# Varying a two-helix minibinder against a PadR-domain protein

A tryptophan lies on one strand of this target's binding site, with arginines along a neighboring strand and tyrosines on nearby helices. The target is a transcription regulator PadR N-terminal domain-containing protein from Actinomycetes, and the binder is a 63-residue minibinder.

Target sequence: MSRSSSTALFRPAAAERRNRQGSPASLSVDSLRVKADALRGHLDALLLATLDGRELHGYAIIEALQLRSGGALDLPTGTVYPALRRLERAGYVRSEWTTVSGRQRRTYQLTSAGRKALSAERAAWREFTTAIEGVLGSGPWPAKA

Starting binder: NKEIKEEIIAILDEELSILAKMKLATKKMKASSDKEKILDRLDKAILKTERAVENLEKEIKNE

Co-folded model of the target and the binder:
Amino acid sequence: MSRSSSTALFRPAAAERRNRQGSPASLSVDSLRVKADALRGHLDALLLATLDGRELHGYAIIEALQLRSGGALDLPTGTVYPALRRLERAGYVRSEWTTVSGRQRRTYQLTSAGRKALSAERAAWREFTTAIEGVLGSGPWPAKA
Amino acid sequence: NKEIKEEIIAILDEELSILAKMKLATKKMKASSDKEKILDRLDKAILKTERAVENLEKEIKNE
């Protein structure tokens, strides 16, 4: 059971009364960021997606998450290795030691169950986002049948 | 004993994630001998930690 966080800055900031808020260099919520809470339930599917048709070591998986999201997602990369272990124990991912650039590294790839789970997640996500865009989108309503 | 080894593995997995983040940040540095030294140390730490996890996994499996 994951712990609910209630410790976000409620003490130190109040004590100072300064308007010391996040720097301009931090990812702006307006343009570059999706909140971590919204993404927390999707980390497993995102990890499966980075391994689609690939065999990657753990660092490369973390790098792929950052690059493919363009830095726009607040991904909990600090939990990637624990998530890979959960997926491996559940049978969606397997790992082995391989030689990469002259060094032995632990690499990960999808199992057949993992590929099926990824396909299902993609289908579900597409259906969900299409429905959401149908209501939240600012374009004209769809043409009548 | 098995439960303790599982707990240690969980901690080592978190450490691996932190080391990987440090490597991502270091790769953004300008090319320099300092950058190469930091990357080398991080790569060695990652490998050592991955091996420690593997050894604990083998111990759990072997009885």

Every structure and every shift in binding described here is a prediction, not a measurement. All changes are made in the binder. Each variant is built from and compared with the reference, meaning the best design so far.

## 1. Ile9Arg

Ile9, on the binder's first helix, rests against target Arg85. Introducing Ile9Arg greatly decreases the predicted affinity. The variant has no reliable placement on the target, so its contacts are unknown. A positive charge facing the target's Arg85 and nearby Arg89 is probably repelled. The starting design remains the reference.

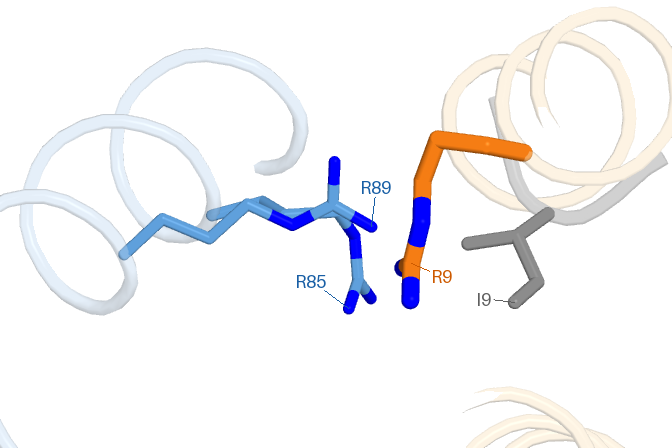
Ile9Arg overlaid on the reference pose, with the old side chain in gray, the new one in orange, and target Arg85 and Arg89 in blue. In every panel, a dashed line is a polar contact in that particular model; the discussion ignores those that don't recur across predictions.

## 2. Ile9Gln/Lys27Tyr/Asp43Thr

In the reference, Ile9 meets target Arg85, Lys27 forms a salt bridge with target Glu63, and Asp43 has no lasting partner. The Ile9Gln/Lys27Tyr/Asp43Thr form is predicted to grip the target far less tightly. Its bound position is uncertain. Giving up both a nonpolar contact and a charge pair could explain this, but the changes cannot be judged separately. None is kept.

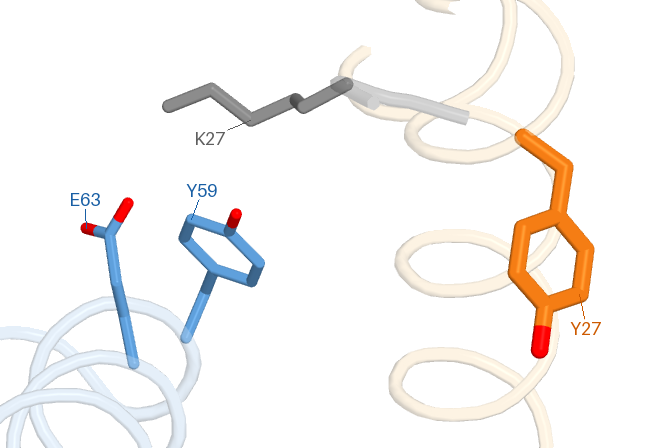
Lys27Tyr overlaid on the reference pose, with target Tyr59 and Glu63.

## 3. Ile9Trp

The isoleucine beside target Arg85 now becomes a large aromatic residue. The Ile9Trp substitution sharply reduces computed affinity and is dropped. No dependable complex emerges. Arginine, tryptophan and glutamine (the last alongside other changes) all fare badly here, which suggests that the position suits a compact, nonpolar side chain.

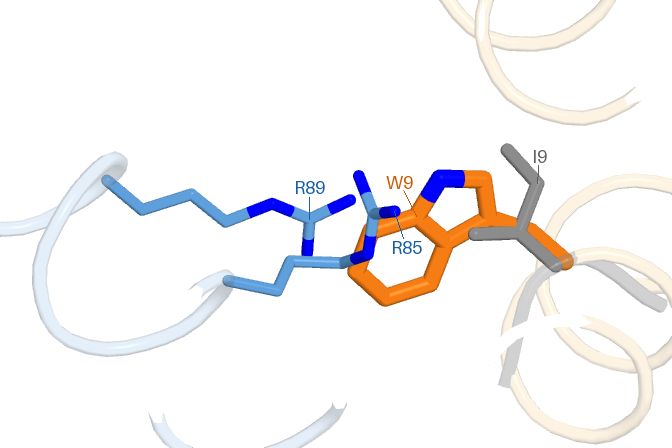
Ile9Trp overlaid on the reference pose, with target Arg85 and Arg89.

## 4. Leu16Met

Binder Leu16, on the first helix, lies against target Tyr81. If Leu16Met is introduced, binding is expected to weaken. The variant cannot be placed with confidence. Methionine is also nonpolar, but it is unbranched and more flexible, so it may offer the tyrosine ring a less well-defined surface. Leucine stays.

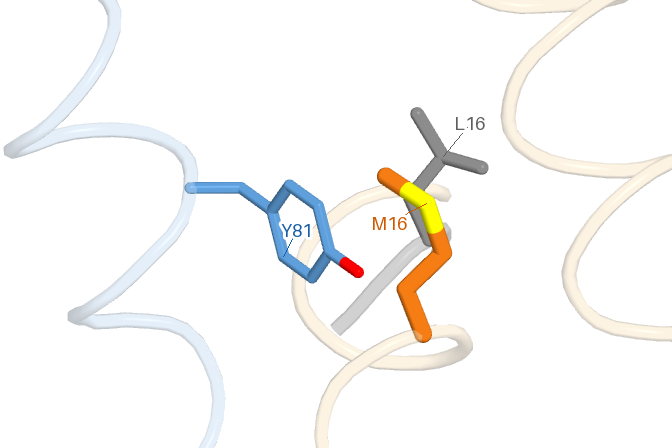
Leu16Met beside target Tyr81.

## 5. Leu47Ile

Leu47, on the binder's second helix, only grazes target Gln104. With Leu47Ile, the modelled binder appears to bind much more tightly. Ile47 settles against Arg103 and Arg105 on a target strand, and binder Asp43 gains salt bridges to both. Binder Ser17 loses its hydrogen bond to the backbone of target Tyr81.

Isoleucine branches closer to the backbone than leucine does. That shape may fit the arginines' hydrocarbon stems better, leaving their charged tips within reach of the aspartate. This variant becomes the reference.

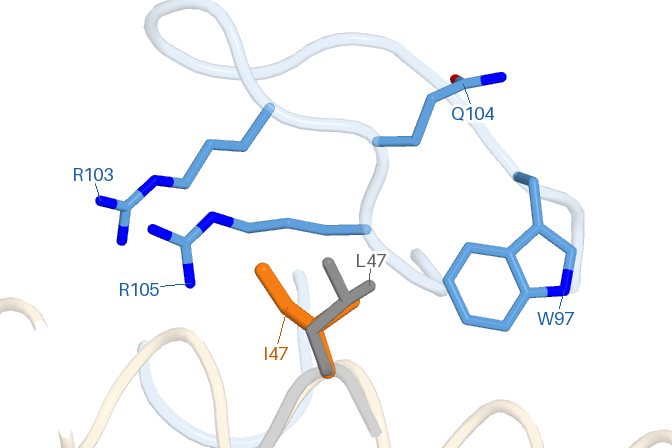
Leu47Ile with target Trp97, Arg103, Gln104 and Arg105.

## 6. Ile46Tyr

The adjacent binder residue, Ile46, makes only glancing contact with target Tyr81. Introducing Ile46Tyr decreases the predicted affinity. Yet the new tyrosine lies against target Tyr59 and Tyr81, hydrogen bonding to the backbone of the former and also to the latter, while binder Asp43 presses against target Arg103.

These contacts do not explain the loss, and they show that a busier interface need not be a better one. Ile46 is retained.

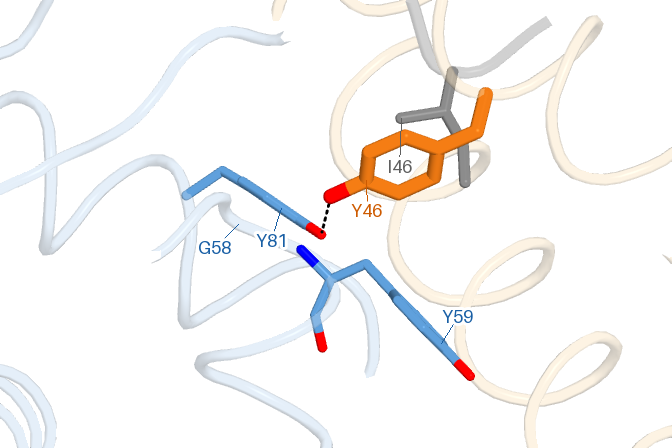
Ile46Tyr with target Gly58, Tyr59 and Tyr81.

## 7. Glu57Leu

Glu57, late in the binder's second helix, forms salt bridges with target Arg85 and Arg106, though it also sits near the like charge of target Glu88. The Glu57Leu form is predicted to grip far less tightly and is discarded. It finds no well-defined pose. Pairing with the arginines, which leucine cannot do, probably outweighs any repulsion from the nearby glutamate.

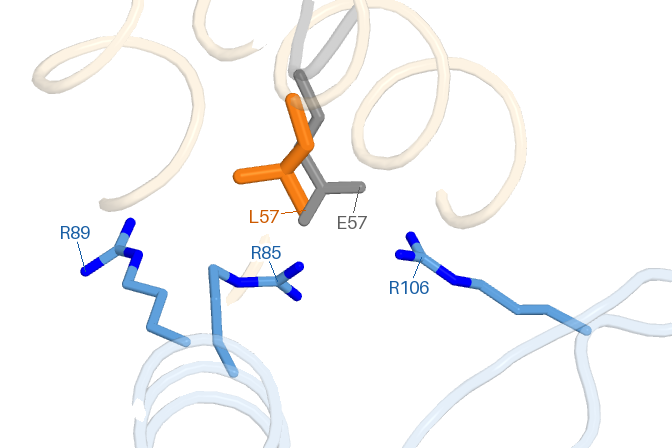
Glu57Leu overlaid on the reference pose, with target Arg85, Arg89 and Arg106.

## 8. Ile47Gly

This change removes the binder side chain that leans on target Arg103 and Arg105. The Ile47Gly substitution greatly reduces computed affinity. Gly47 merely brushes target Trp97, and binder Asp43 loses its salt bridge to target Arg103. This supports the idea that isoleucine helps position the arginines, although glycine may also loosen the helix. The reference keeps Ile47.

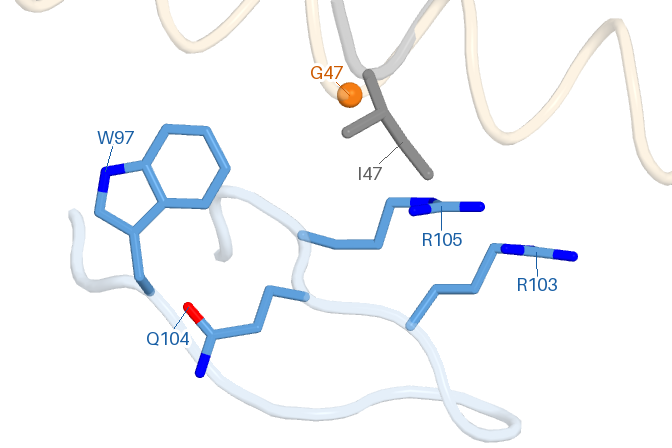
Ile47Gly with target Trp97, Arg103, Gln104 and Arg105.

## 9. Lys27His

In the current reference, Lys27 on the first helix lies along target Tyr59 and pairs with target Glu63. If Lys27His is introduced, binding is expected to weaken. His27 scarcely reaches the tyrosine, and the salt bridge disappears. Shorter and mostly uncharged at neutral pH, histidine probably replaces neither lysine's stem nor its tip. Lysine stays.

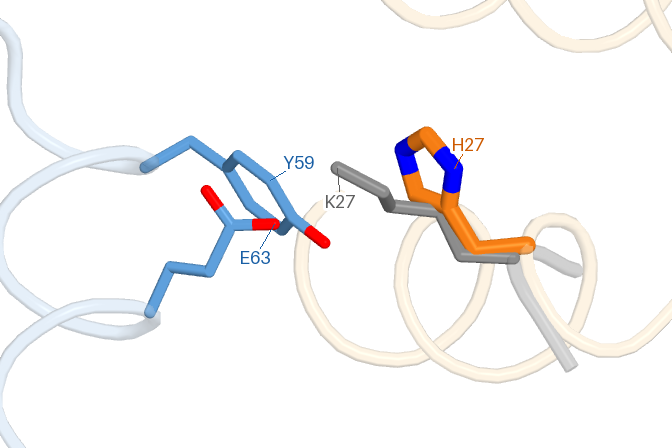
Lys27His with target Tyr59 and Glu63.

## 10. Ser17Gly

Binder Ser17 faces a target loop, where it hydrogen bonds to the backbone of Thr77 and contacts Gly78. With Ser17Gly, the binder appears in the prediction to bind more tightly. Gly17 only skims target Thr77 and Tyr81, so no new contact accounts for the gain. Removing the side chain may let the first helix sit more comfortably against the loop. Ser17Gly joins Leu47Ile in the reference.

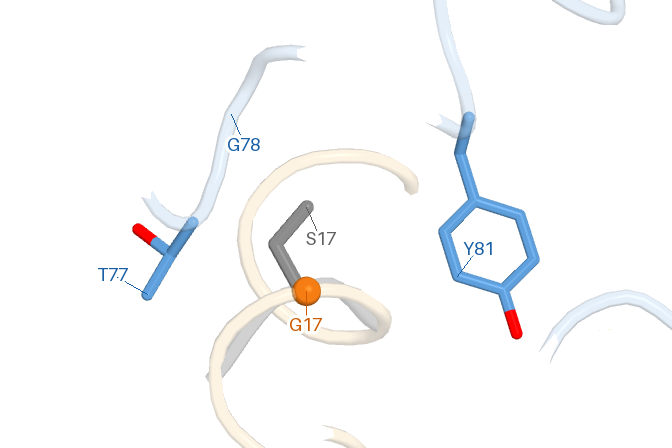
Ser17Gly with target Thr77, Gly78 and Tyr81.

## 11. Glu14Gln/Ile47Trp/Arg51Trp

Binder Glu14 lightly contacts target Thr77 and Gly78, Ile47 meets target Arg103 and Arg105, and Arg51 lies against target Trp97. Introducing Glu14Gln/Ile47Trp/Arg51Trp decreases predicted affinity by a wide margin. No trustworthy pose results. The bulky tryptophans may crowd the target's strands, though this variant does not isolate any one cause. The reference is unchanged.

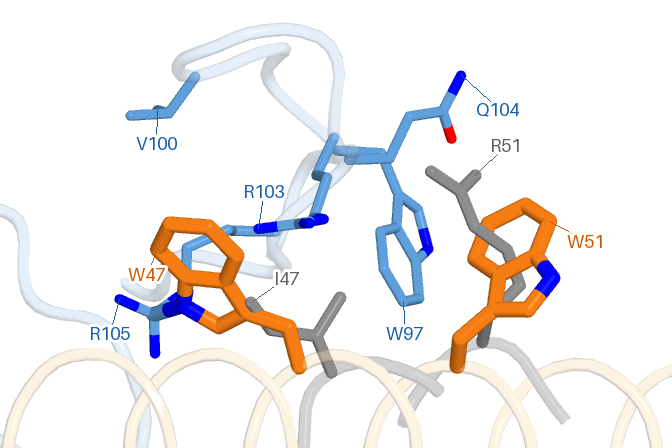
Ile47Trp and Arg51Trp with target Trp97, Val100, Arg103, Gln104 and Arg105.

## 12. Gly17Lys/Ile18Val/Lys23Thr

On the binder's first helix, Gly17 skims target Thr77 and Tyr81, and Ile18 rests on that same threonine. Binder Lys23 lies against target Tyr59, near the like charge of target Arg105. The Gly17Lys/Ile18Val/Lys23Thr form is predicted to grip much less tightly and is set aside.

The binder shifts position. Its Lys17 now grazes target Gly102 and Gln104, while its Val18 and Thr23 have no stable partners. Binder Ile9, Asp13 and Leu24 lose their packing against target Arg85, Tyr81 and Glu63, respectively. Lysine may be too long for the space beside the loop, but the other changes could contribute too.

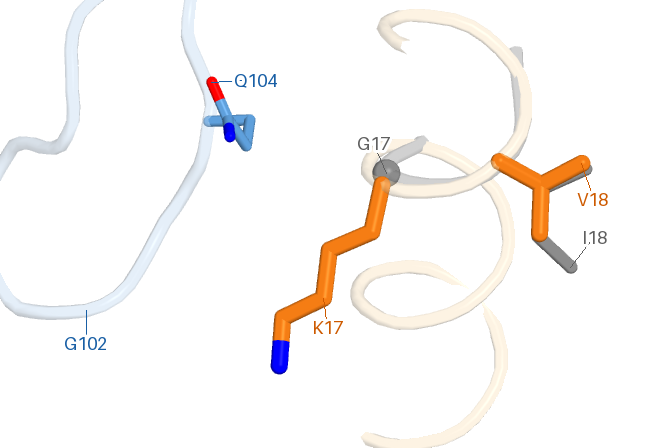
Gly17Lys and Ile18Val, with the reference binder overlaid on the new pose near target Gly102 and Gln104.

## 13. Gly17Ser/Lys23Ser/Val53Ile

Binder Gly17 sits by the target loop, Lys23 contacts target Tyr59, and Val53 just reaches target Arg85 and Arg106. The combined Gly17Ser/Lys23Ser/Val53Ile substitution strongly reduces computed affinity. The pose moves again, leaving binder Ser17 in faint contact with target Gln104, Ser23 in faint contact with target Trp97, and Ile53 without a regular partner.

Serine at position 17 carries a smaller penalty on its own, as variant 10 shows. Shortening residue 23 or enlarging residue 53 therefore probably adds to the loss. None of these changes is kept.

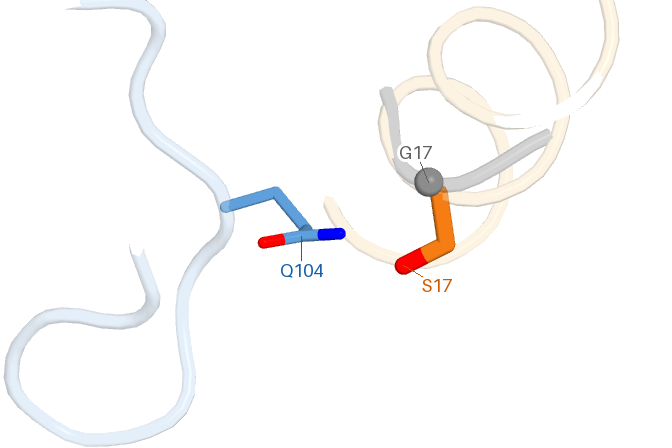
Gly17Ser, with the reference binder overlaid on the new pose near target Gln104.

## 14. Glu14Gln/Lys23Tyr/Glu54His

Binder Glu14 brushes target Thr77 and Gly78, and Lys23 meets target Tyr59 close to target Arg105. On the binder's second helix, Glu54 rests against target Trp97 and hydrogen bonds to it. If Glu14Gln/Lys23Tyr/Glu54His is introduced, binding is expected to improve.

Gln14 fits against target Gly78 and hydrogen bonds to its backbone. Tyr23 keeps the contact with target Tyr59 without putting a positive charge near the arginine, and His54 stays against target Trp97. Elsewhere, binder Asp13 gains packing with target Arg85, Asp43 a hydrogen bond to target Tyr59, and Lys44 a contact with target Arg103. In exchange, binder Ile9 and Leu24 lose their packing with target Arg85 and Tyr59, respectively, and Glu57 loses its salt bridge to target Arg85.

The new backbone bond and the relief of repulsion are both plausible causes, but no single change can be credited. All three pass into the reference.

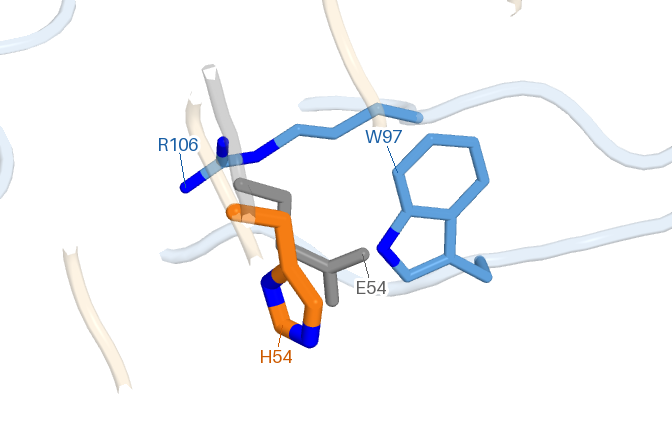
Glu54His with target Trp97 and Arg106.

## 15. Lys30Ser

Lys30 sits in the loop between the binder's helices and makes no sustained contact with the target. With Lys30Ser, the modelled binder appears to bind about as tightly as before. Serine does not engage the target either, which probably explains the indifference. The change is not carried forward.

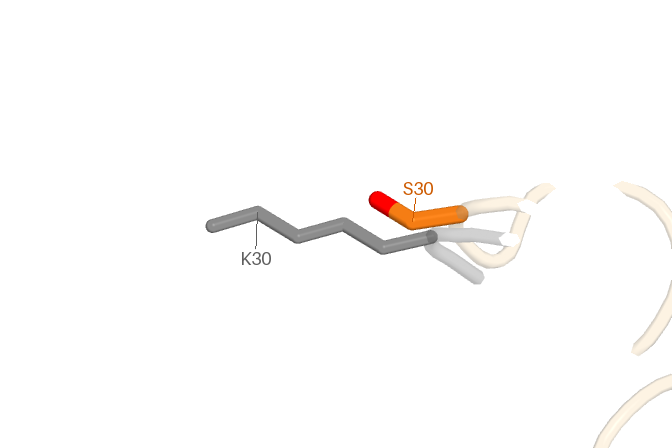
Lys30Ser, with no target residue near enough to show.

## 16. Ala25Ser

Ala25, on the binder's first helix, has no regular partner on the target. Introducing Ala25Ser leaves predicted affinity essentially unchanged. Ser25 also stays out of the interface. A salt bridge appears between binder Glu6 and target Arg89, but brings no evident benefit. The reference keeps alanine.

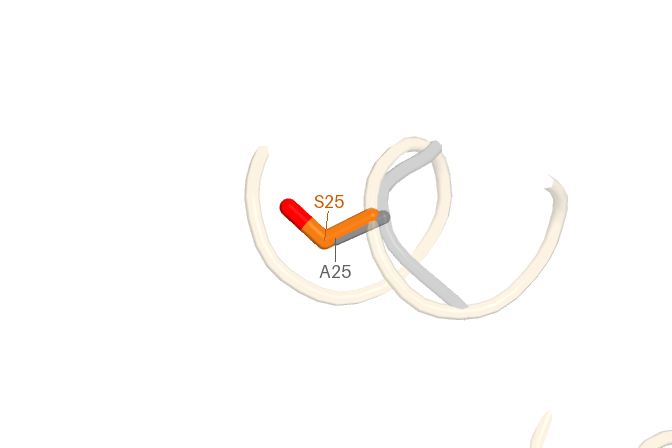
Ala25Ser, with no target residue close enough to draw.

## 17. His54Val

Binder His54 lies against target Trp97. The His54Val form is predicted to grip the target far less tightly and is rejected. Val54 contacts target Arg106 instead of the tryptophan. Binder Glu57 regains its salt bridge to target Arg85, but that arginine loses its packing with binder Asp13 and its salt bridge with binder Glu50. Binder Ile47 also parts from target Arg105.

Both glutamate and histidine reach the tryptophan from this position. Valine may be too short to do so, with effects that spread across the interface.

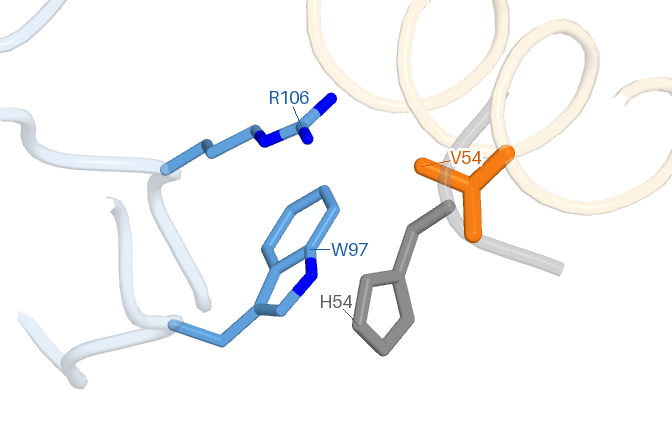
His54Val with target Trp97 and Arg106.

## The resulting design and what the target wants

The best design is variant 14, which carries Glu14Gln/Ser17Gly/Lys23Tyr/Leu47Ile/Glu54His and is predicted to bind far better than the starting design.

Final binder: NKEIKEEIIAILDQELGILAKMYLATKKMKASSDKEKILDRLDKAIIKTERAVHNLEKEIKNE

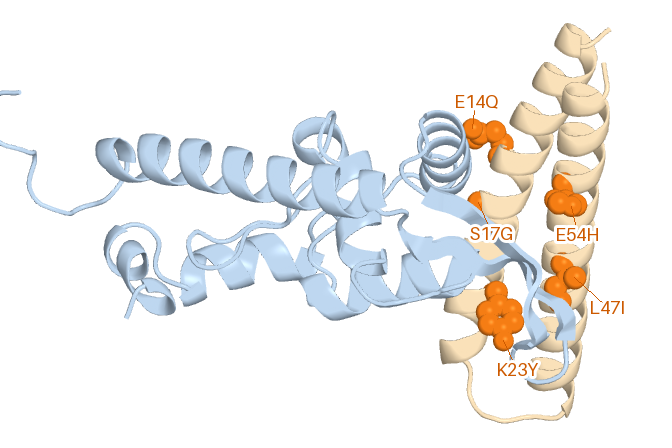
The final complex, with the target in pale blue, the binder in pale orange, and side chains that differ from the start as orange spheres.

The final interface is confidently modelled, and the predictions favor meeting the target's arginines with acidic side chains. Binder Asp13 and Glu50 pair with target Arg85, Asp40 with target Arg103, Asp43 with target Arg103 and Arg105, and Glu57 with target Arg106. Among these acids, only Glu57 is tested alone.

Shape matters alongside charge. On the binder's second helix, the clearest preference is for isoleucine at 47, against target Arg103 and Arg105. Position 54 favors a side chain that reaches target Trp97, as histidine does, with binder Arg51 on the same ring.

On the first helix, the predictions favor leucine at 16 against target Tyr81, glycine at 17 beside the target loop, and lysine at 27 opposite target Glu63. Binder Gln14 at the loop and Tyr23 against target Tyr59 are supported only together with His54. Isoleucine is the best residue tried at 9, although its direct contact fades in the final design.

The changes tried at binder positions 25 and 30 make little difference. The predictions argue against positive charge or bulk at 9, methionine at 16, histidine at 27, tyrosine at 46, glycine at 47, valine at 54, and a nonpolar replacement for the acid at 57.